Researcher: An arginine, long and positively charged, stands on a helix of the site, which also takes in strands and loops. The target is a FAS1-like dehydratase domain-containing protein from Pontibacillus, possibly just one domain of it.

Target sequence: MEKWKDAQTDRIPITITRDEVRRFAKGVIEENLIYFDEEKAREQGFEDLPLPVTMPVTFWHYFSIPWLKEVSEPLIHGKQGFEYHHPLICNHTYQGQLILNDVYEKTGSKGTMIFLEHTLNLYSQEELHAEVFTTLILFKKEGV

Starting nanobody: EVQLVESGGGLVQAGGSLRLSCVASGINSRLLFAAWYRQPPGNERDWVATILLLMAFYADSVKGRFTVSRDNAKNTLYLQMNSLEPEDTATYYCWDILKDIWGQGTLVTVSS

Folding the sequences together gives this model.
């Protein structure tokens, strides 16, 4: 796993529709009308429906991720964080790129854990709009 | 067409435990972005829990008692329900948020 440190995907275009925003907002029990009603969103200064803060986590499914293709172990959730420089807006195309920033191990009573620290970068016209930080954890196989 | 199939419902006494399963049938769904809802008799569907990749969110009424999890090898979403109460009686539905697909539901009855 350590050989994959600093690996990155290609940049890929990602565009989210209004219906996708509404569906996600419903799924996470978001109540603010800015995620459902374009007029309410525009009254708050958005061009269109903004994406809920956690929605970019769903963008992982767009990527082919080489450092996870050979992983058969269950992946465990670690930390999840977000850094927004600008809101993400539906019907706008972003360029997304997933990066494995760090790989490290911790040993405990249940064995050795491998930590995979990821950043998903979202660009609009060469400007970084959002960063999504995701820690994935897996147990190292015994006898390795 | 494609469906989600819930299973594991049944009759259980108050204080008991039950595990529900949701399996995607006929689609390449990994249930990475999915939710559990429940519909008590004579009421509307209420949110129970959501899973986003590896993050889990719970309704206040079930926090500490219910746990959502996923088995990637089986492409199956689970809802572990502990310390069940009669108020948990409902038909439980699985929803694939990304694909916008609902299951048929599985009935859970909690008796006192």

Modeller: That is the target's Arg23, with each chain numbered sequentially rather than by an antibody scheme. Every structure and binding change here is a computed prediction, not an observation.

Researcher: The binder's Leu54, in CDR2, rests against the target's Ile76 and His77. Is Leu54Asn likely to make the binder stickier?

Modeller: No, it is predicted to be less sticky, so the start remains the working design. The mutant has no reliable pose. In this setting, a polar amide may not make up for the lost leucine packing.

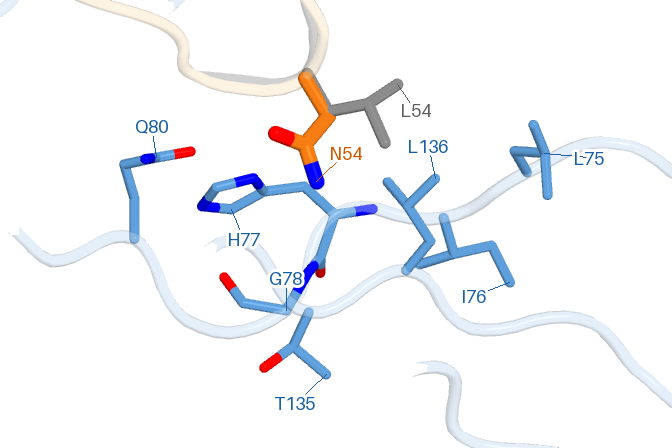
Leu54Asn laid onto the earlier pose near the target's Ile76, His77 and Gly78, with the old side chain gray, the new one orange and target residues blue. Throughout, dashed lines are the polar contacts of just the one model drawn; the description keeps to bonds found in a majority of the models.

Researcher: Leu52, also in CDR2, touches the target's Phe24. Does Leu52Phe disrupt the association?

Modeller: Yes, predicted association is disrupted, and the placement becomes uncertain. A rigid ring may not fit where the branched leucine does.

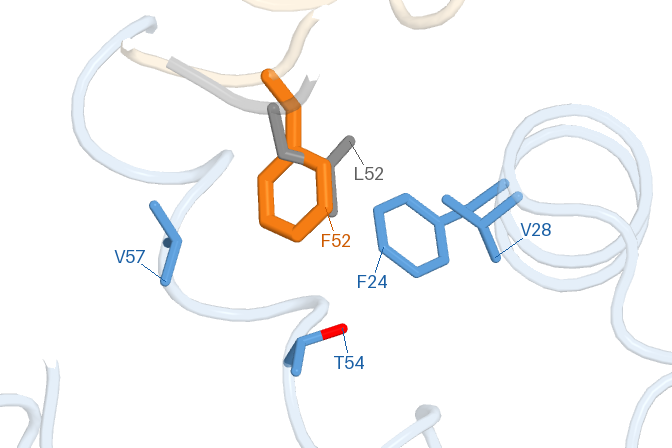
Leu52Phe near the target's Phe24, Val28, Thr54 and Val57.

Researcher: If Leu54Gly removed the side chain lying on the target's Ile76 and His77, would binding suffer?

Modeller: Yes, it is expected to suffer. No dependable pose emerges, perhaps because glycine gives up the packing and loosens the loop.

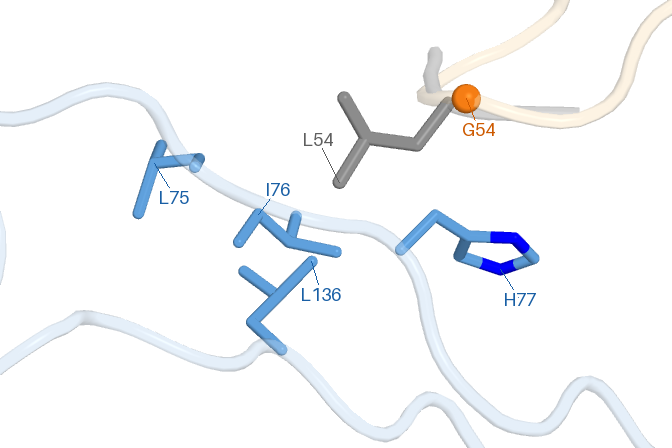
Leu54Gly near the target's Leu75, Ile76 and His77.

Researcher: The binder's Met55 lies against the target's His77 and Gln80. How does Met55Lys stack up against the working design?

Modeller: Behind it in predicted binding, with no clear docking position. Lysine is similarly long, but its charge may be costly to bury against these strand residues.

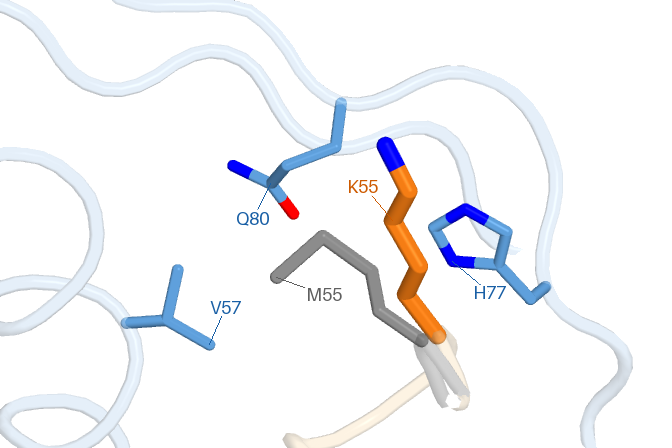
Met55Lys laid onto the earlier pose near the target's Val57, His77 and Gln80.

Researcher: Back at Leu52, which contacts the target's Phe24, is Leu52Trp likely to add stickiness?

Modeller: No, it is likely less sticky, and its pose is unresolved. Both aromatic replacements fall behind, which suggests limited room here.

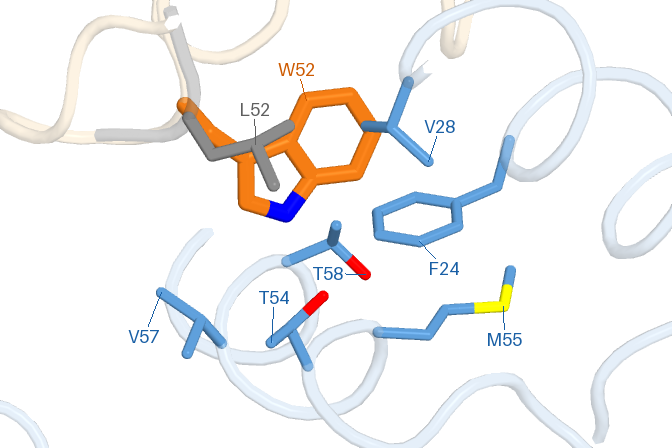
Leu52Trp near the target's Phe24, Val28, Thr54 and Val57.

Researcher: In CDR3, Trp95 covers the target's Arg23, Lys26 and Gly27. Does Trp95Tyr disrupt the association?

Modeller: Yes, according to the prediction, and the mutant cannot be placed with confidence. Glycine leaves the helix surface exposed beside the long arginine and lysine side chains, and tryptophan's broad ring probably covers that patch better.

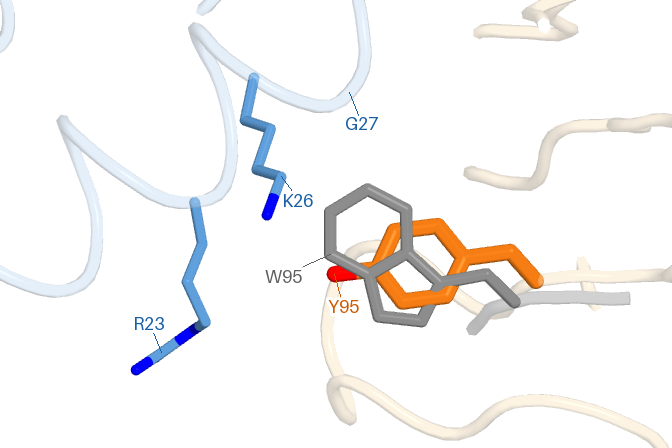
Trp95Tyr near the target's Arg23, Lys26 and Gly27.

Researcher: Nearby, Ile97 touches the target's Arg23 and Gly27, and its backbone hydrogen-bonds to Arg23. Would binding suffer with Ile97Tyr?

Modeller: No, predicted binding actually improves, and this becomes the working design. Tyr97 keeps the backbone bond and lies on the target's Phe24 and Gly27. The binder's Thr50 gains contact with the target's Val28, and Leu52 with the target's Val57, though the binder's Tyr37 loses its hydrogen bond to the Lys26 backbone. A flat ring plausibly suits the opening over glycine while reaching an aromatic partner.

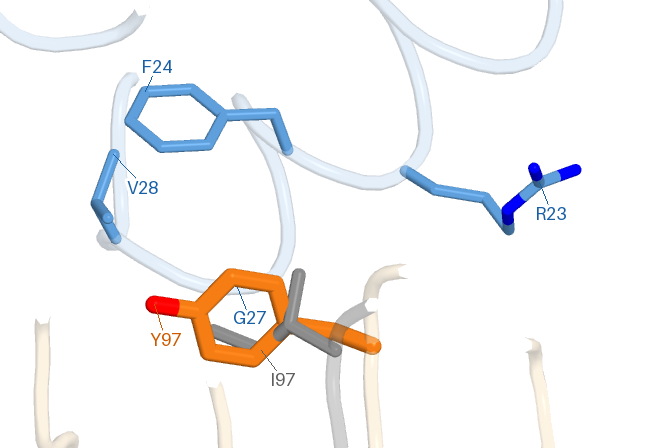
Ile97Tyr near the target's Arg23, Phe24, Gly27 and Val28.

Researcher: Phe33, in CDR1, sits on the target's Thr58. How does Phe33Tyr compare with the working design?

Modeller: Its modelled binding is weaker. Tyr33 keeps Thr58 and reaches the target's His61, but the binder's Thr50 slips off Val28. The hydroxyl may be partly buried without a good partner, so an added contact need not help.

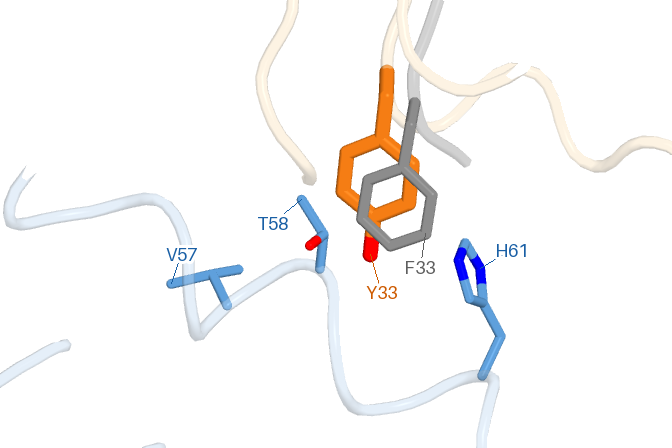
Phe33Tyr near the target's Val57, Thr58 and His61.

Researcher: Tyr97 bonds through its backbone to the target's Arg23 and covers Phe24 and Gly27. Is Tyr97Phe likely to be stickier?

Modeller: No, likely about the same, so tyrosine stays. Phe97 keeps those contacts and adds the target's Val28. The binder's Leu53 gains the target's His77, while Thr50 loses Val28 and Leu54 loses its contact with the target's Leu75. The hydroxyl seems dispensable.

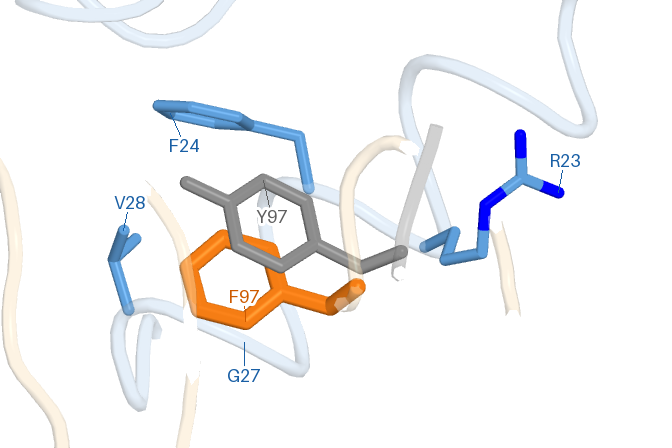
Tyr97Phe near the target's Arg23, Phe24, Gly27 and Val28.

Researcher: Tyr97Ser takes that ring off the target's Phe24 and Gly27. Does it disrupt the association?

Modeller: Yes, severely in the prediction, leaving no trustworthy pose. With phenylalanine level, isoleucine behind and serine far behind, the aromatic ring appears to be what counts.

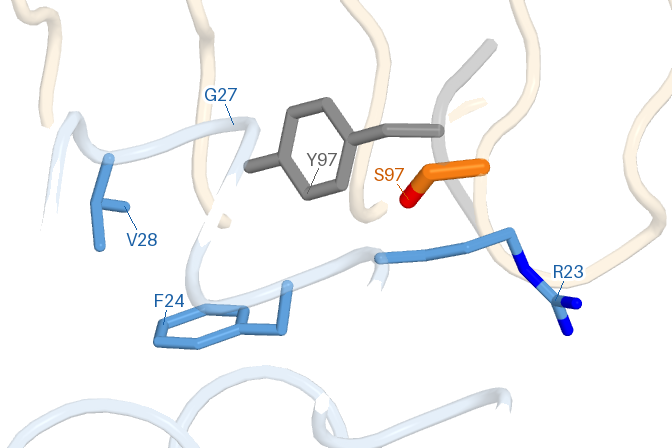
Tyr97Ser near the target's Arg23, Phe24, Gly27 and Val28.

Researcher: The binder's Arg30, in CDR1, has no lasting contact with the target. Would binding suffer with Arg30Lys?

Modeller: No, it is expected to hold steady, and the working design stays as it is. Lysine keeps the charge and finds no consistent partner either.

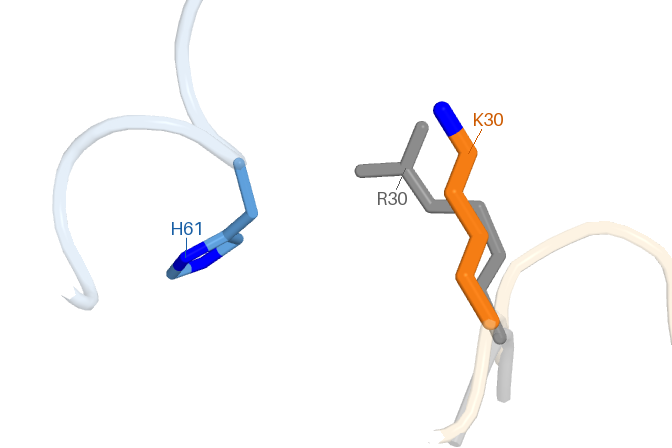
Arg30Lys with the target's His61.

Researcher: Arg30Asn removes the charge from that same unengaged position. How does it stack up?

Modeller: Roughly level in predicted binding, so Arg30 remains. Asparagine also stays off the target, suggesting that neither length nor charge matters much here.

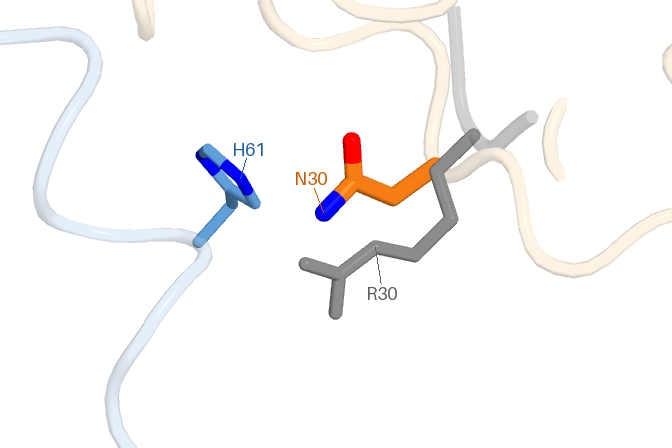
Arg30Asn with the target's His61.

Researcher: Leu32, also in CDR1, makes no regular contact with the target. Is Leu32Asn likely to make the binder stickier?

Modeller: Yes, likely stickier, and it joins Tyr97 in the working design. Asn32 does not engage the target, but other contacts shift. The binder's Leu52 and Tyr97 gain the target's Val28, and Leu53 gains His77. Meanwhile Thr50 loses Val28, Leu52 loses the target's Val57, and Leu54 loses Leu75. The loops may settle differently, though these contacts do not clearly explain the gain.

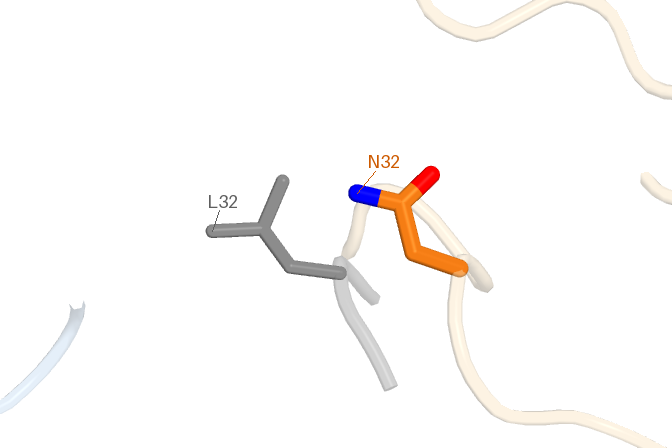
Leu32Asn, with no target residue close enough to be drawn.

Researcher: The binder's Phe57, in CDR2, also lacks a stable contact. Does Phe57Lys disrupt the association?

Modeller: No, predicted association is promoted, and the replacement is carried forward. Lys57 hydrogen-bonds to the backbone of the target's Val28. Backbone carbonyls near a helix end often lack partners, and a long, flexible donor can probably reach one that phenylalanine cannot use.

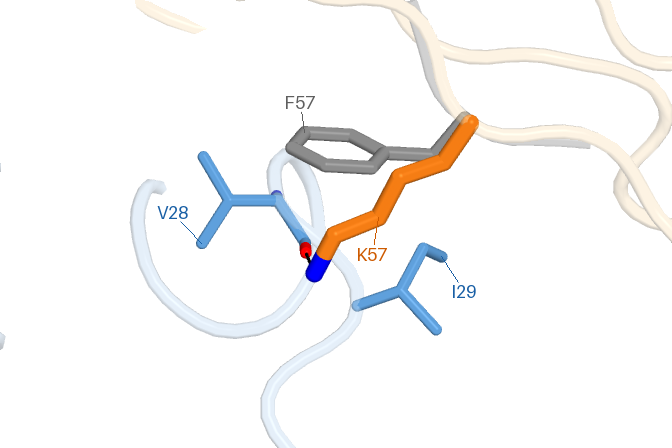
Phe57Lys near the target's Val28 and Ile29.

Researcher: In this working design, Leu54 leans on the target's His77. If Leu54Asn were made here, would binding suffer?

Modeller: No, computed binding improves, and Asn54 is kept. It stays against His77 and hydrogen-bonds to the backbone of the target's His77 and Gly78, while the binder's Leu53 gains the target's Gln80. An amide suits exposed strand backbone, yet the same replacement set the starting design back. The intervening changes may position the loop so that these bonds can form, though no mutant shows which change is responsible.

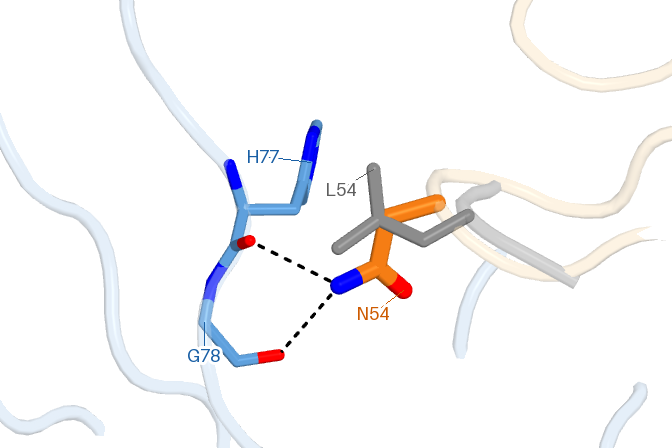
Leu54Asn near the target's His77 and Gly78.

Researcher: Which design is best overall?

Modeller: The one with Leu32Asn+Leu54Asn+Phe57Lys+Ile97Tyr. It is predicted to bind far better than the start, and its interface is modelled with confidence.

Final sequence: EVQLVESGGGLVQAGGSLRLSCVASGINSRLNFAAWYRQPPGNERDWVATILLNMAKYADSVKGRFTVSRDNAKNTLYLQMNSLEPEDTATYYCWDYLKDIWGQGTLVTVSS

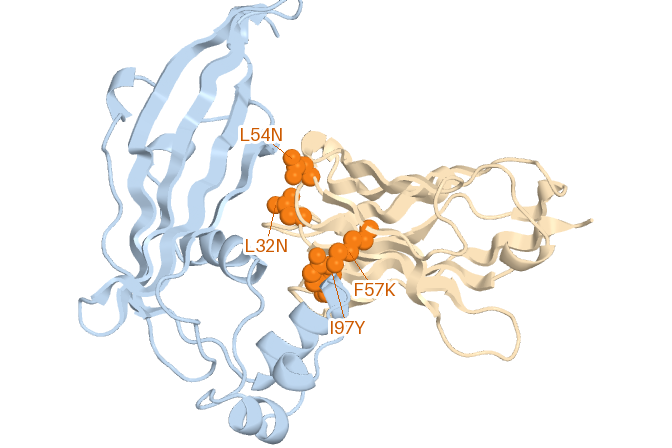
The whole final complex, with the target pale blue, the binder pale orange and side chains that differ from the start as orange spheres.

Researcher: What does this target want from a binder?

Modeller: The predictions favor broad rings over the target's helix from Arg23 to Val28: tryptophan at binder position 95 and tyrosine or phenylalanine at 97. The target's Arg23 also takes hydrogen bonds from the backbone of Tyr97 and Leu98 and forms a salt bridge with the binder's Asp100. Nonpolar packing is favored from the binder's Leu52 against Phe24, Phe33 against the target's Val57 and Thr58, and Met55, which starts out against His77 and Gln80.

The target's backbone is where polar side chains appear to pay: the binder's Lys57 at Val28 and, once the other replacements are in place, Asn54 at His77 and Gly78. Asparagine is also preferred at binder position 32, for unclear reasons, while 30 seems tolerant. In the backgrounds tried, the predictions disfavor aromatic rings at 52, glycine at 54, lysine at 55, tyrosine at 33 or 95, and above all serine at 97.